# Side-chain changes in a minibinder against a Bacteroidaceae four helix bundle protein

The binder covered a helical surface of its target, a four helix bundle protein from Bacteroidaceae, where exposed leucine, valine and alanine side chains lay among polar and charged ones. Every structure and effect described here was predicted by computation, and none was measured.

Target sequence: MALTEELPIYRATYRLLNMLIRATQDFPRFYRYSLGTRMVDICLDMSMLLYKANSSYEKVELIREFLAKFGMLQMLLRVCAEQQVIDTKKVTVFALEMEKIGKQSTGWKQYNEKGQAKNGIKQ

Starting binder, 67 residues: MTKEELKKLIKKLQKEFLEQYFDLQASPGSDPEERKKKKKNLRKVKKKLFKTYKELGEDDDDFDFFV

Backbone model:
Amino acid sequence: MALTEELPIYRATYRLLNMLIRATQDFPRFYRYSLGTRMVDICLDMSMLLYKANSSYEKVELIREFLAKFGMLQMLLRVCAEQQVIDTKKVTVFALEMEKIGKQSTGWKQYNEKGQAKNGIKQ
Amino acid sequence: MTKEELKKLIKKLQKEFLEQYFDLQASPGSDPEERKKKKKNLRKVKKKLFKTYKELGEDDDDFDFFV
């Protein structure tokens, strides 16, 4: 079993967290606490879910929670772009990192669903 | 292409990338063949964006295109 910090999805999530912390320092005051803090908190929740999932024998539900949080974060990034809270160049860099997370999380979910389907745990 | 033309193209490609990225993210249950085509198109825009940045040759110290 690999350490959580060695997982590619964790490394991408950790990079995203640092990017968010730095970007929120530059948010206008009106958006800092409504968007900035929420995005950082969501990314922290995603990181916690990775620790839980890596140490759990039943990972699929934790991965689903991770994906729900990730979807909310993607929506908030789109809001930041539309409100011009983050410039287009920086939004592009965020989206490139999130694309990596999307690929890795989809693969991780599919891998674990094969095991869960054999045990009859699927919805 | 001049440096000014390259910078203009990069901005266009960034907008194209973001439009396609957010469109793909907003339609997770769409037709699998349509999603495959959209993913292919997104990859093409991404490659062209990186190629255009390389051609520009300027150091860019935002946090950046290390992907």

In the starting model, the binder's first helix laid Phe17, Leu18, Tyr21 and Phe22 across target Leu77, Val91, Thr92, Ala95 and Leu96. Lys46 in its second helix paired with target Glu99, and its C-terminal loop added further contacts. Each mutant was made from, and compared with, the working design, meaning the best design up to that point.

## F22W

F22W left predicted binding about the same and was not kept. Binder Phe22 had rested against target Leu77, Arg78 and Val91, whereas tryptophan held only Arg78. The larger aromatic ring appeared tolerable but offered no advantage.

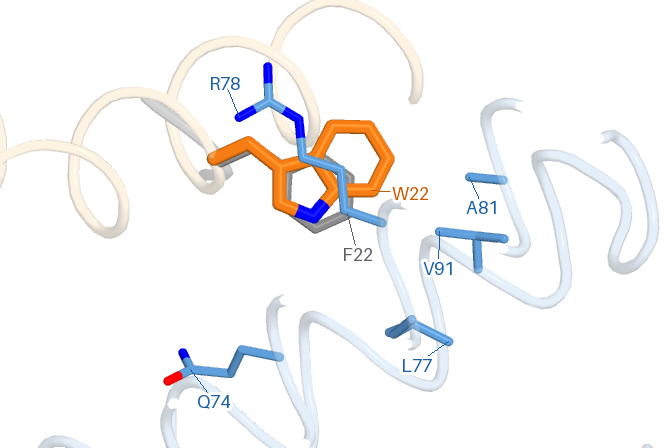
F22W, with the old side chain in gray, the new one in orange, and target residues including Leu77, Arg78 and Val91 in blue. In every panel, a dashed line is a polar contact in that particular model; a bond that most other predictions lack is treated as absent in the text.

## L49Q

With L49Q, predicted binding was weaker, so leucine stayed. This second-helix residue only grazed target Thr92, and glutamine grazed Thr92 and Leu96. These marginal contacts did not explain the loss.

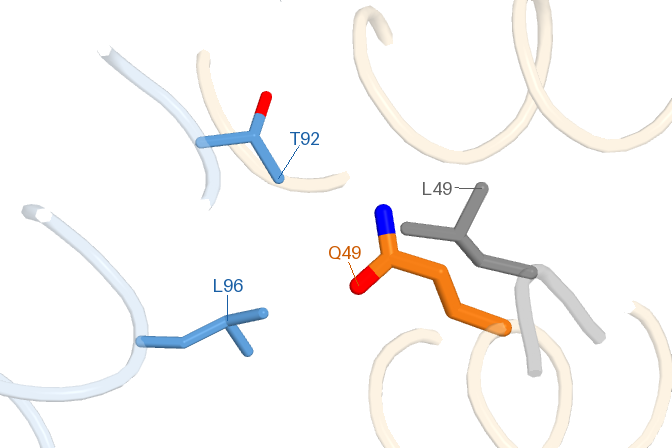
L49Q beside target Thr92 and Leu96.

## F17Y

F17Y was predicted to stabilize the complex, and this mutant became the working design. The ring still lay against target Thr92, Ala95 and Leu96, while tyrosine added hydrogen bonds to Glu99 and the Ala95 backbone. Its hydroxyl probably helped by reaching polar partners without sacrificing nonpolar packing.

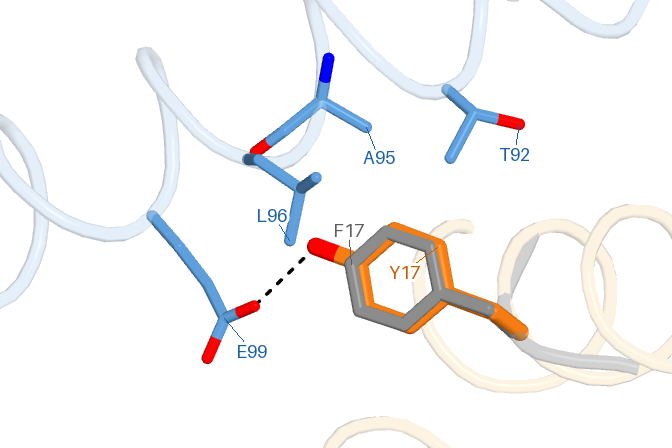
F17Y with target Thr92, Ala95, Leu96 and Glu99.

## K46R, F50M, D62L and F65W

Together, K46R, F50M, D62L and F65W made little difference to predicted affinity and were not adopted. Binder Arg46 preserved the salt bridge to target Glu99, but Met50 largely let go of target Leu96. In the loop, position 62 moved from target Lys89 to Val93, which position 65 vacated. Gains and losses may have offset each other.

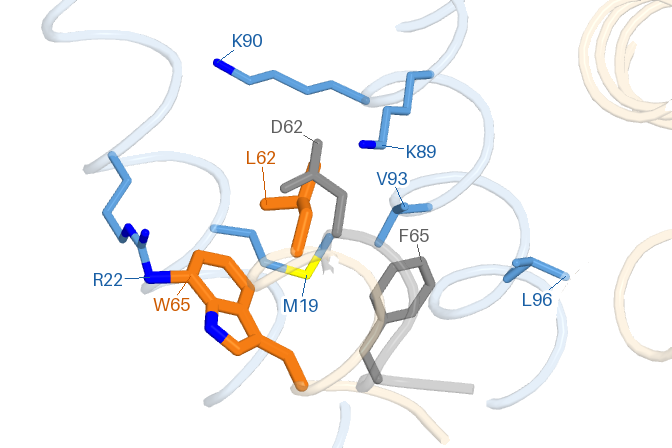
F65W and D62L near target Arg22, Lys89 and Val93.

## Y21V, L42Y, L49V and D61E

Predicted affinity fell sharply with Y21V, L42Y, L49V and D61E, and the mutant was dropped. It could not be placed reliably on the target. Valine could not reproduce the hydrogen bond from binder Tyr21 to target Gln74, and offered less surface for Ala95 and Glu99. That was a plausible cause, since the other positions had made little contact, but it was not isolated.

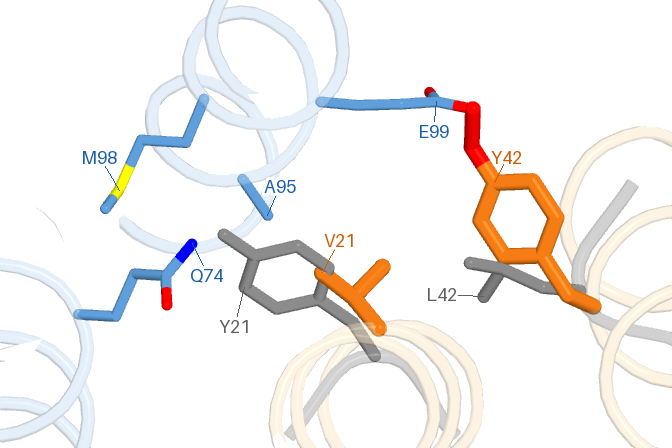
Y21V and L42Y with target Gln74, Ala95, Met98 and Glu99.

## Y21W, L42Y, F63R and F65L

The combination of Y21W, L42Y, F63R and F65L was predicted to destabilize the complex severely and was discarded. No dependable binding geometry emerged. The binder gave up both the Tyr21 hydroxyl that had engaged target Gln74 and the Phe65 ring that had lain on target Val93, so no single change could be blamed.

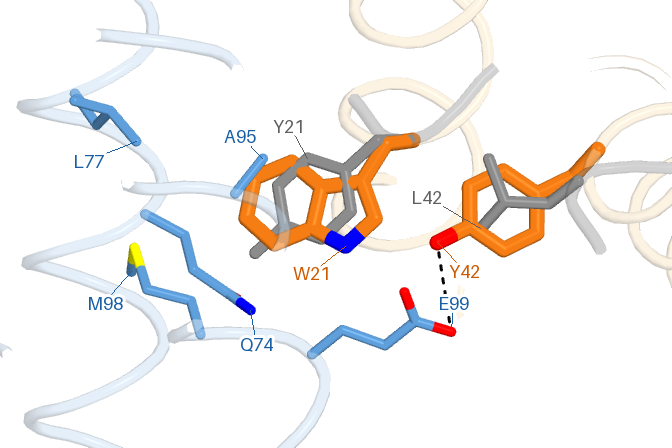
Y21W and L42Y near target Gln74, Leu77, Ala95 and Glu99.

## L18I, F22I, Q25R and F66W

The mutant carrying L18I, F22I, Q25R and F66W had much weaker predicted binding and was set aside. Its position on the target was uncertain. Every replaced residue had made contact: Leu18 with target Val91 and Thr92, Phe22 with the patch around Leu77, Gln25 with Gln74, and Phe66 with Leu96. Disturbing any of these could have contributed.

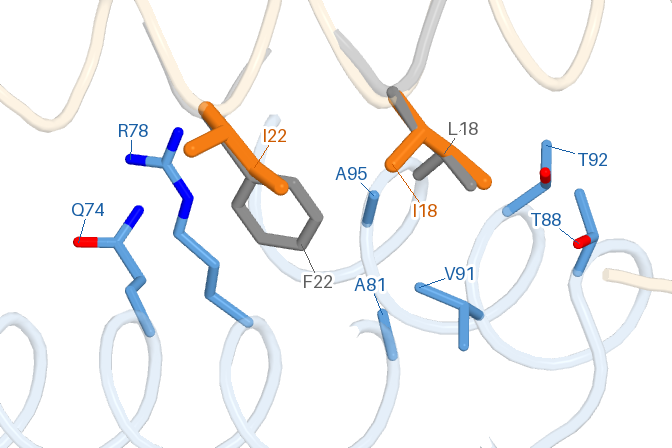
L18I and F22I, overlaid on the earlier pose, near target Arg78, Val91 and Thr92.

## Y21M, Q25S, K46S and D61W

Y21M, Q25S, K46S and D61W caused a large fall in predicted affinity and were not kept. The model gave no trustworthy arrangement. The changes replaced the side chains that had hydrogen bonded to target Gln74 and the lysine paired with target Glu99, which suggested a combined loss of polar anchoring.

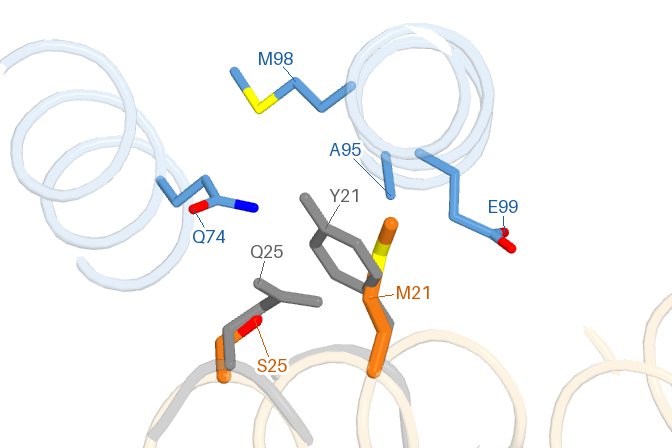
Y21M and Q25S, overlaid on the earlier pose, with target Gln74, Ala95 and Glu99.

## F22N

F22N alone made predicted binding far weaker, and phenylalanine was retained. No well-defined complex was obtained. Small, polar asparagine presumably could not cover target Leu77, Val91 and the aliphatic stem of Arg78 as the ring had. Given the tolerance of tryptophan, this pointed to a need for a large hydrophobic side chain.

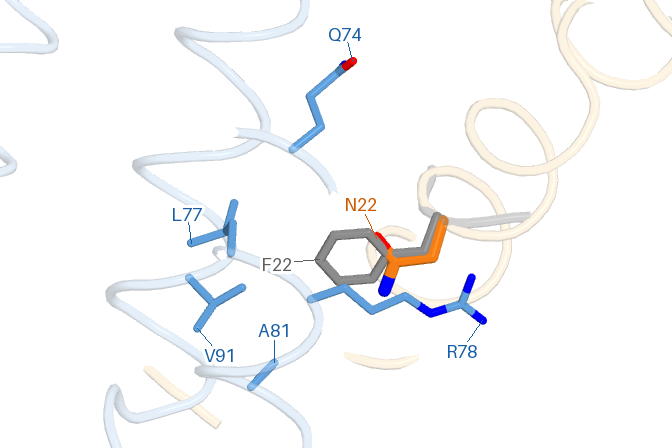
F22N, placed on the earlier pose, beside target Leu77, Arg78 and Val91.

## Y21W, A26W and F65L

Predicted affinity fell with Y21W, A26W and F65L, leaving the working design unchanged. Binder Trp21 lay against target Gln74, Ala95 and Met98 but lacked tyrosine's hydrogen bond. Trp26 reached target Met75, while Leu65 lost the contact with target Val93. The added bulk apparently did not repay these losses.

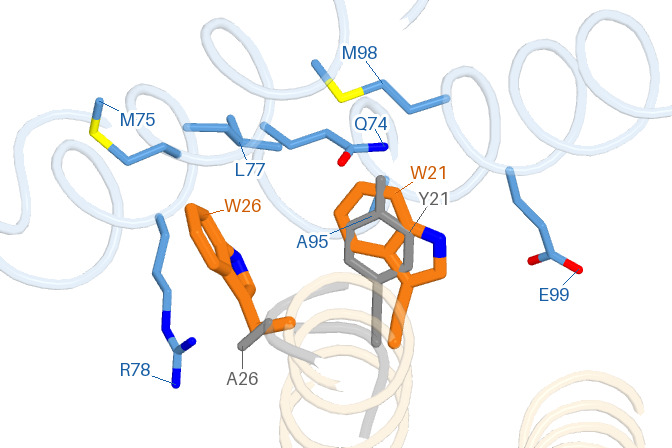
Y21W and A26W with target Gln74, Met75, Ala95 and Met98.

## F22I and K46E

Pairing F22I with K46E was predicted to destabilize the complex greatly, and neither was kept. The binder found no convincing placement. Isoleucine removed the ring from the target's Leu77 patch, and glutamate put a negative charge where lysine had paired with target Glu99. Poorer packing, repulsion or both may have been responsible.

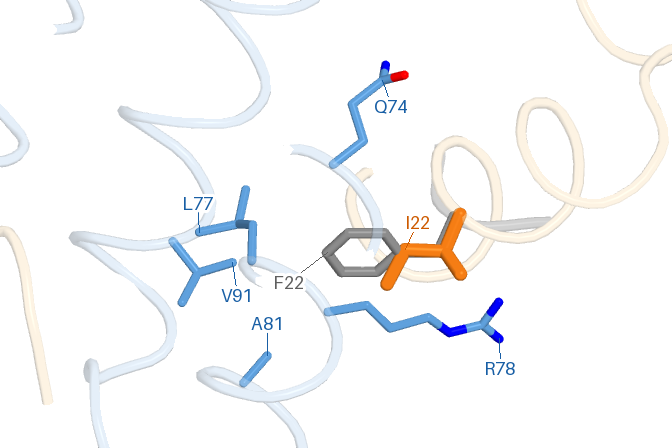
F22I, placed on the earlier pose, near target Leu77, Arg78 and Val91.

## L18V and F65M

Predicted binding was stronger with L18V and F65M, and both were carried forward. Binder Val18 maintained contact with target Val91 and Thr92, whereas Met65 left target Val93 without finding a steady partner. Binder Tyr21 and Phe22 now also reached target Met98, although Gln25 lost its hydrogen bond to target Gln74. The smaller valine may have let the helix settle closer, but the changes were not tested separately.

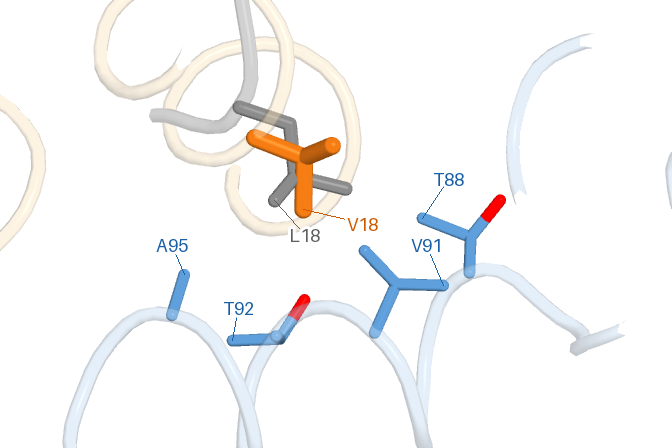
L18V with target Thr88, Val91, Thr92 and Ala95.

## F50L, F63Y and F66D

F50L, F63Y and F66D left predicted affinity essentially level, and the mutant was not adopted. Binder Leu50 lost touch with target Leu96, Tyr63 shifted from target Val93 and Leu96 to Lys89, and Asp66 only brushed target Arg22. These phenylalanines therefore seemed replaceable.

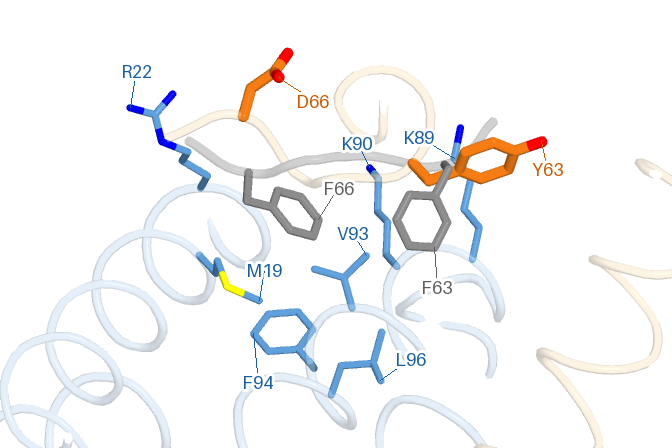
F66D and F63Y near target Arg22, Lys89, Val93 and Leu96.

## Q25A, F50L and F63M

Predicted affinity rose with Q25A, F50L and F63M, giving a new working design. Binder Ala25 still touched target Gln74, Met63 kept target Leu96 but not Val93, and Leu50 had no steady contact. Elsewhere, binder Phe66 gained target Glu97 and Tyr17 lost target Thr92. The contacts offered no clear reason for the gain.

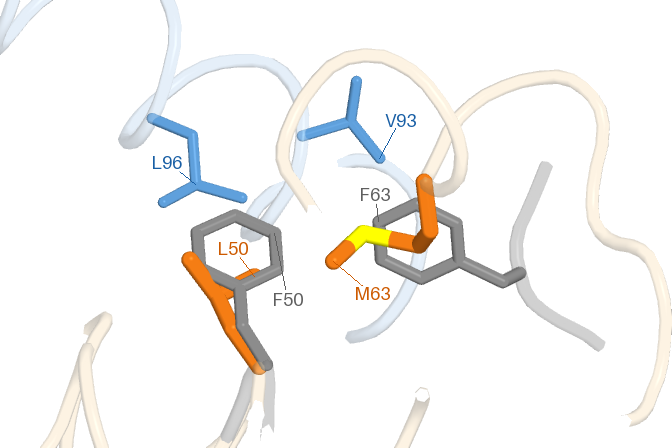
F63M and F50L beside target Val93 and Leu96, with the old binder overlaid on the new pose.

## Q14N, V18F and A25R

With Q14N, V18F and A25R, predicted binding was much weaker, and the changes were dropped. The mutant's placement was unreliable. Phenylalanine may have crowded target Val91 and Thr92, where leucine and valine had both fitted. Shortening binder Gln14 beside target Lys89 and Thr92, or introducing arginine beside target Gln74, could also have mattered.

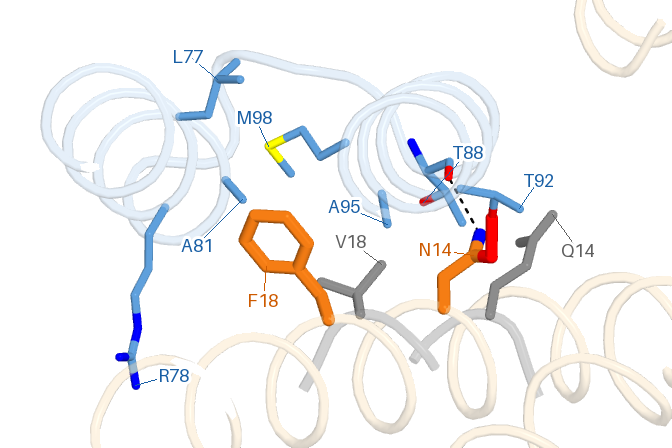
V18F and Q14N with target residues including Thr88, Thr92 and Ala95.

## Q20N, K37E, D60P and M65I

Q20N, K37E, D60P and M65I were jointly predicted to stabilize the complex, and all entered the working design. Binder positions 20 and 37 had no steady contact before or after, but the loop changed partners. Pro60 exchanged aspartate's salt bridge to target Lys89 for packing against target Leu96 and a backbone hydrogen bond to target Arg15. Position 65 moved from target Arg15 to Lys90 and Val93, and binder Asp61 gained salt bridges to target Arg15 and Lys100. This rearrangement probably contributed, although no individual change could be credited.

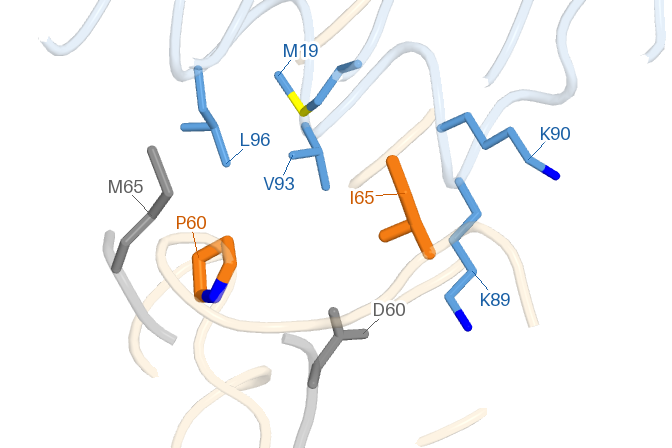
M65I and D60P near target Lys89, Lys90, Val93 and Leu96, with the old binder overlaid on the new pose.

## K15Y and F22H

Predicted affinity fell steeply with K15Y and F22H, which were discarded. The model did not settle on a credible complex. Binder Lys15 had only skimmed target Thr88, whereas Phe22 had covered target Leu77, Arg78, Val91 and Met98. The smaller, more polar histidine was thus the likelier cause, consistent with F22N, though it was not tested alone.

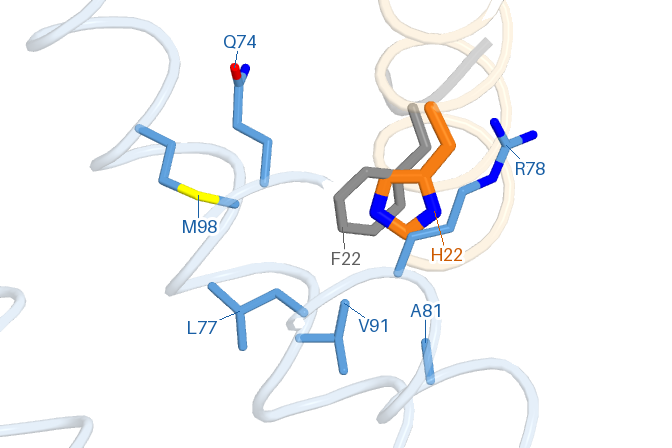
F22H, overlaid on the earlier pose, with target Leu77, Arg78, Val91 and Met98.

## D61I

D61I gave weaker predicted binding, so aspartate stayed. Isoleucine lay against target Leu96 but forfeited the salt bridges to target Arg15 and Lys100, and neighboring binder Pro60 lost its contacts. Charge pairing seemed to be worth more than the new contacts here and elsewhere, even though aspartate sat near the like-charged target Glu97.

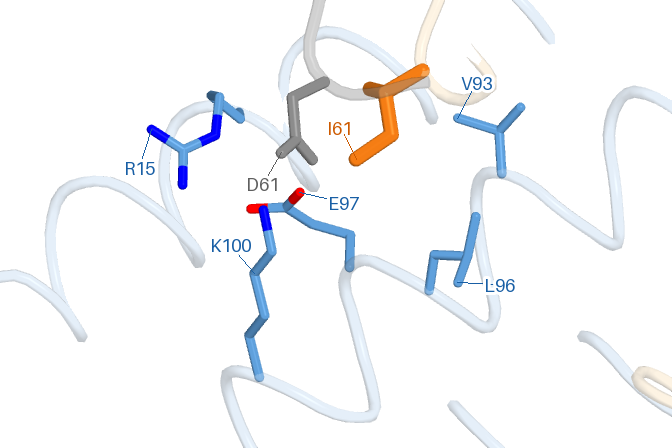
D61I with target Arg15, Leu96, Glu97 and Lys100.

## The resulting design and what the target favors

The best design overall was the mutant that added Q20N, K37E, D60P and M65I. Relative to the start it carried F17Y, L18V, Q20N, Q25A, K37E, F50L, D60P, F63M and F65I. Its predicted binding was far stronger, and its interface was modelled with confidence.

Final sequence: MTKEELKKLIKKLQKEYVENYFDLAASPGSDPEERKEKKKNLRKVKKKLLKTYKELGEDPDDMDIFV

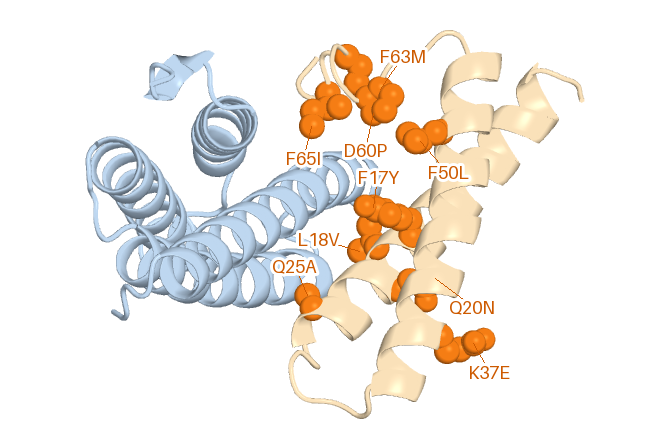
The whole final complex, with the target in pale blue, the binder in pale orange and side chains that differ from the start as orange spheres.

The predictions favored an interface carried by aromatic residues on the binder's first helix. Position 22 called for a large hydrophobic ring over target Leu77, Arg78, Val91 and Met98, and phenylalanine was sufficient. Tyrosine suited positions 17 and 21, combining packing around target Ala95 with hydrogen bonds to target Glu99 and Gln74, respectively. Compact residues such as valine and alanine fitted at binder positions 18 and 25.

Around this core, the predictions favored a positive residue at binder position 46 facing target Glu99, leucine at 49, and, in the rearranged loop, aspartate at 61 between target Arg15 and Lys100. The phenylalanines at binder positions 50, 63 and 65 were dispensable.

The clearest changes to avoid, each predicted to weaken binding on its own, were a small polar residue at 22, glutamine at 49 and a hydrophobic replacement for the paired Asp61. Replacing Tyr21, or introducing phenylalanine at 18, arginine at 25 or glutamate at 46, also looked unfavorable, although that evidence came only from combined changes.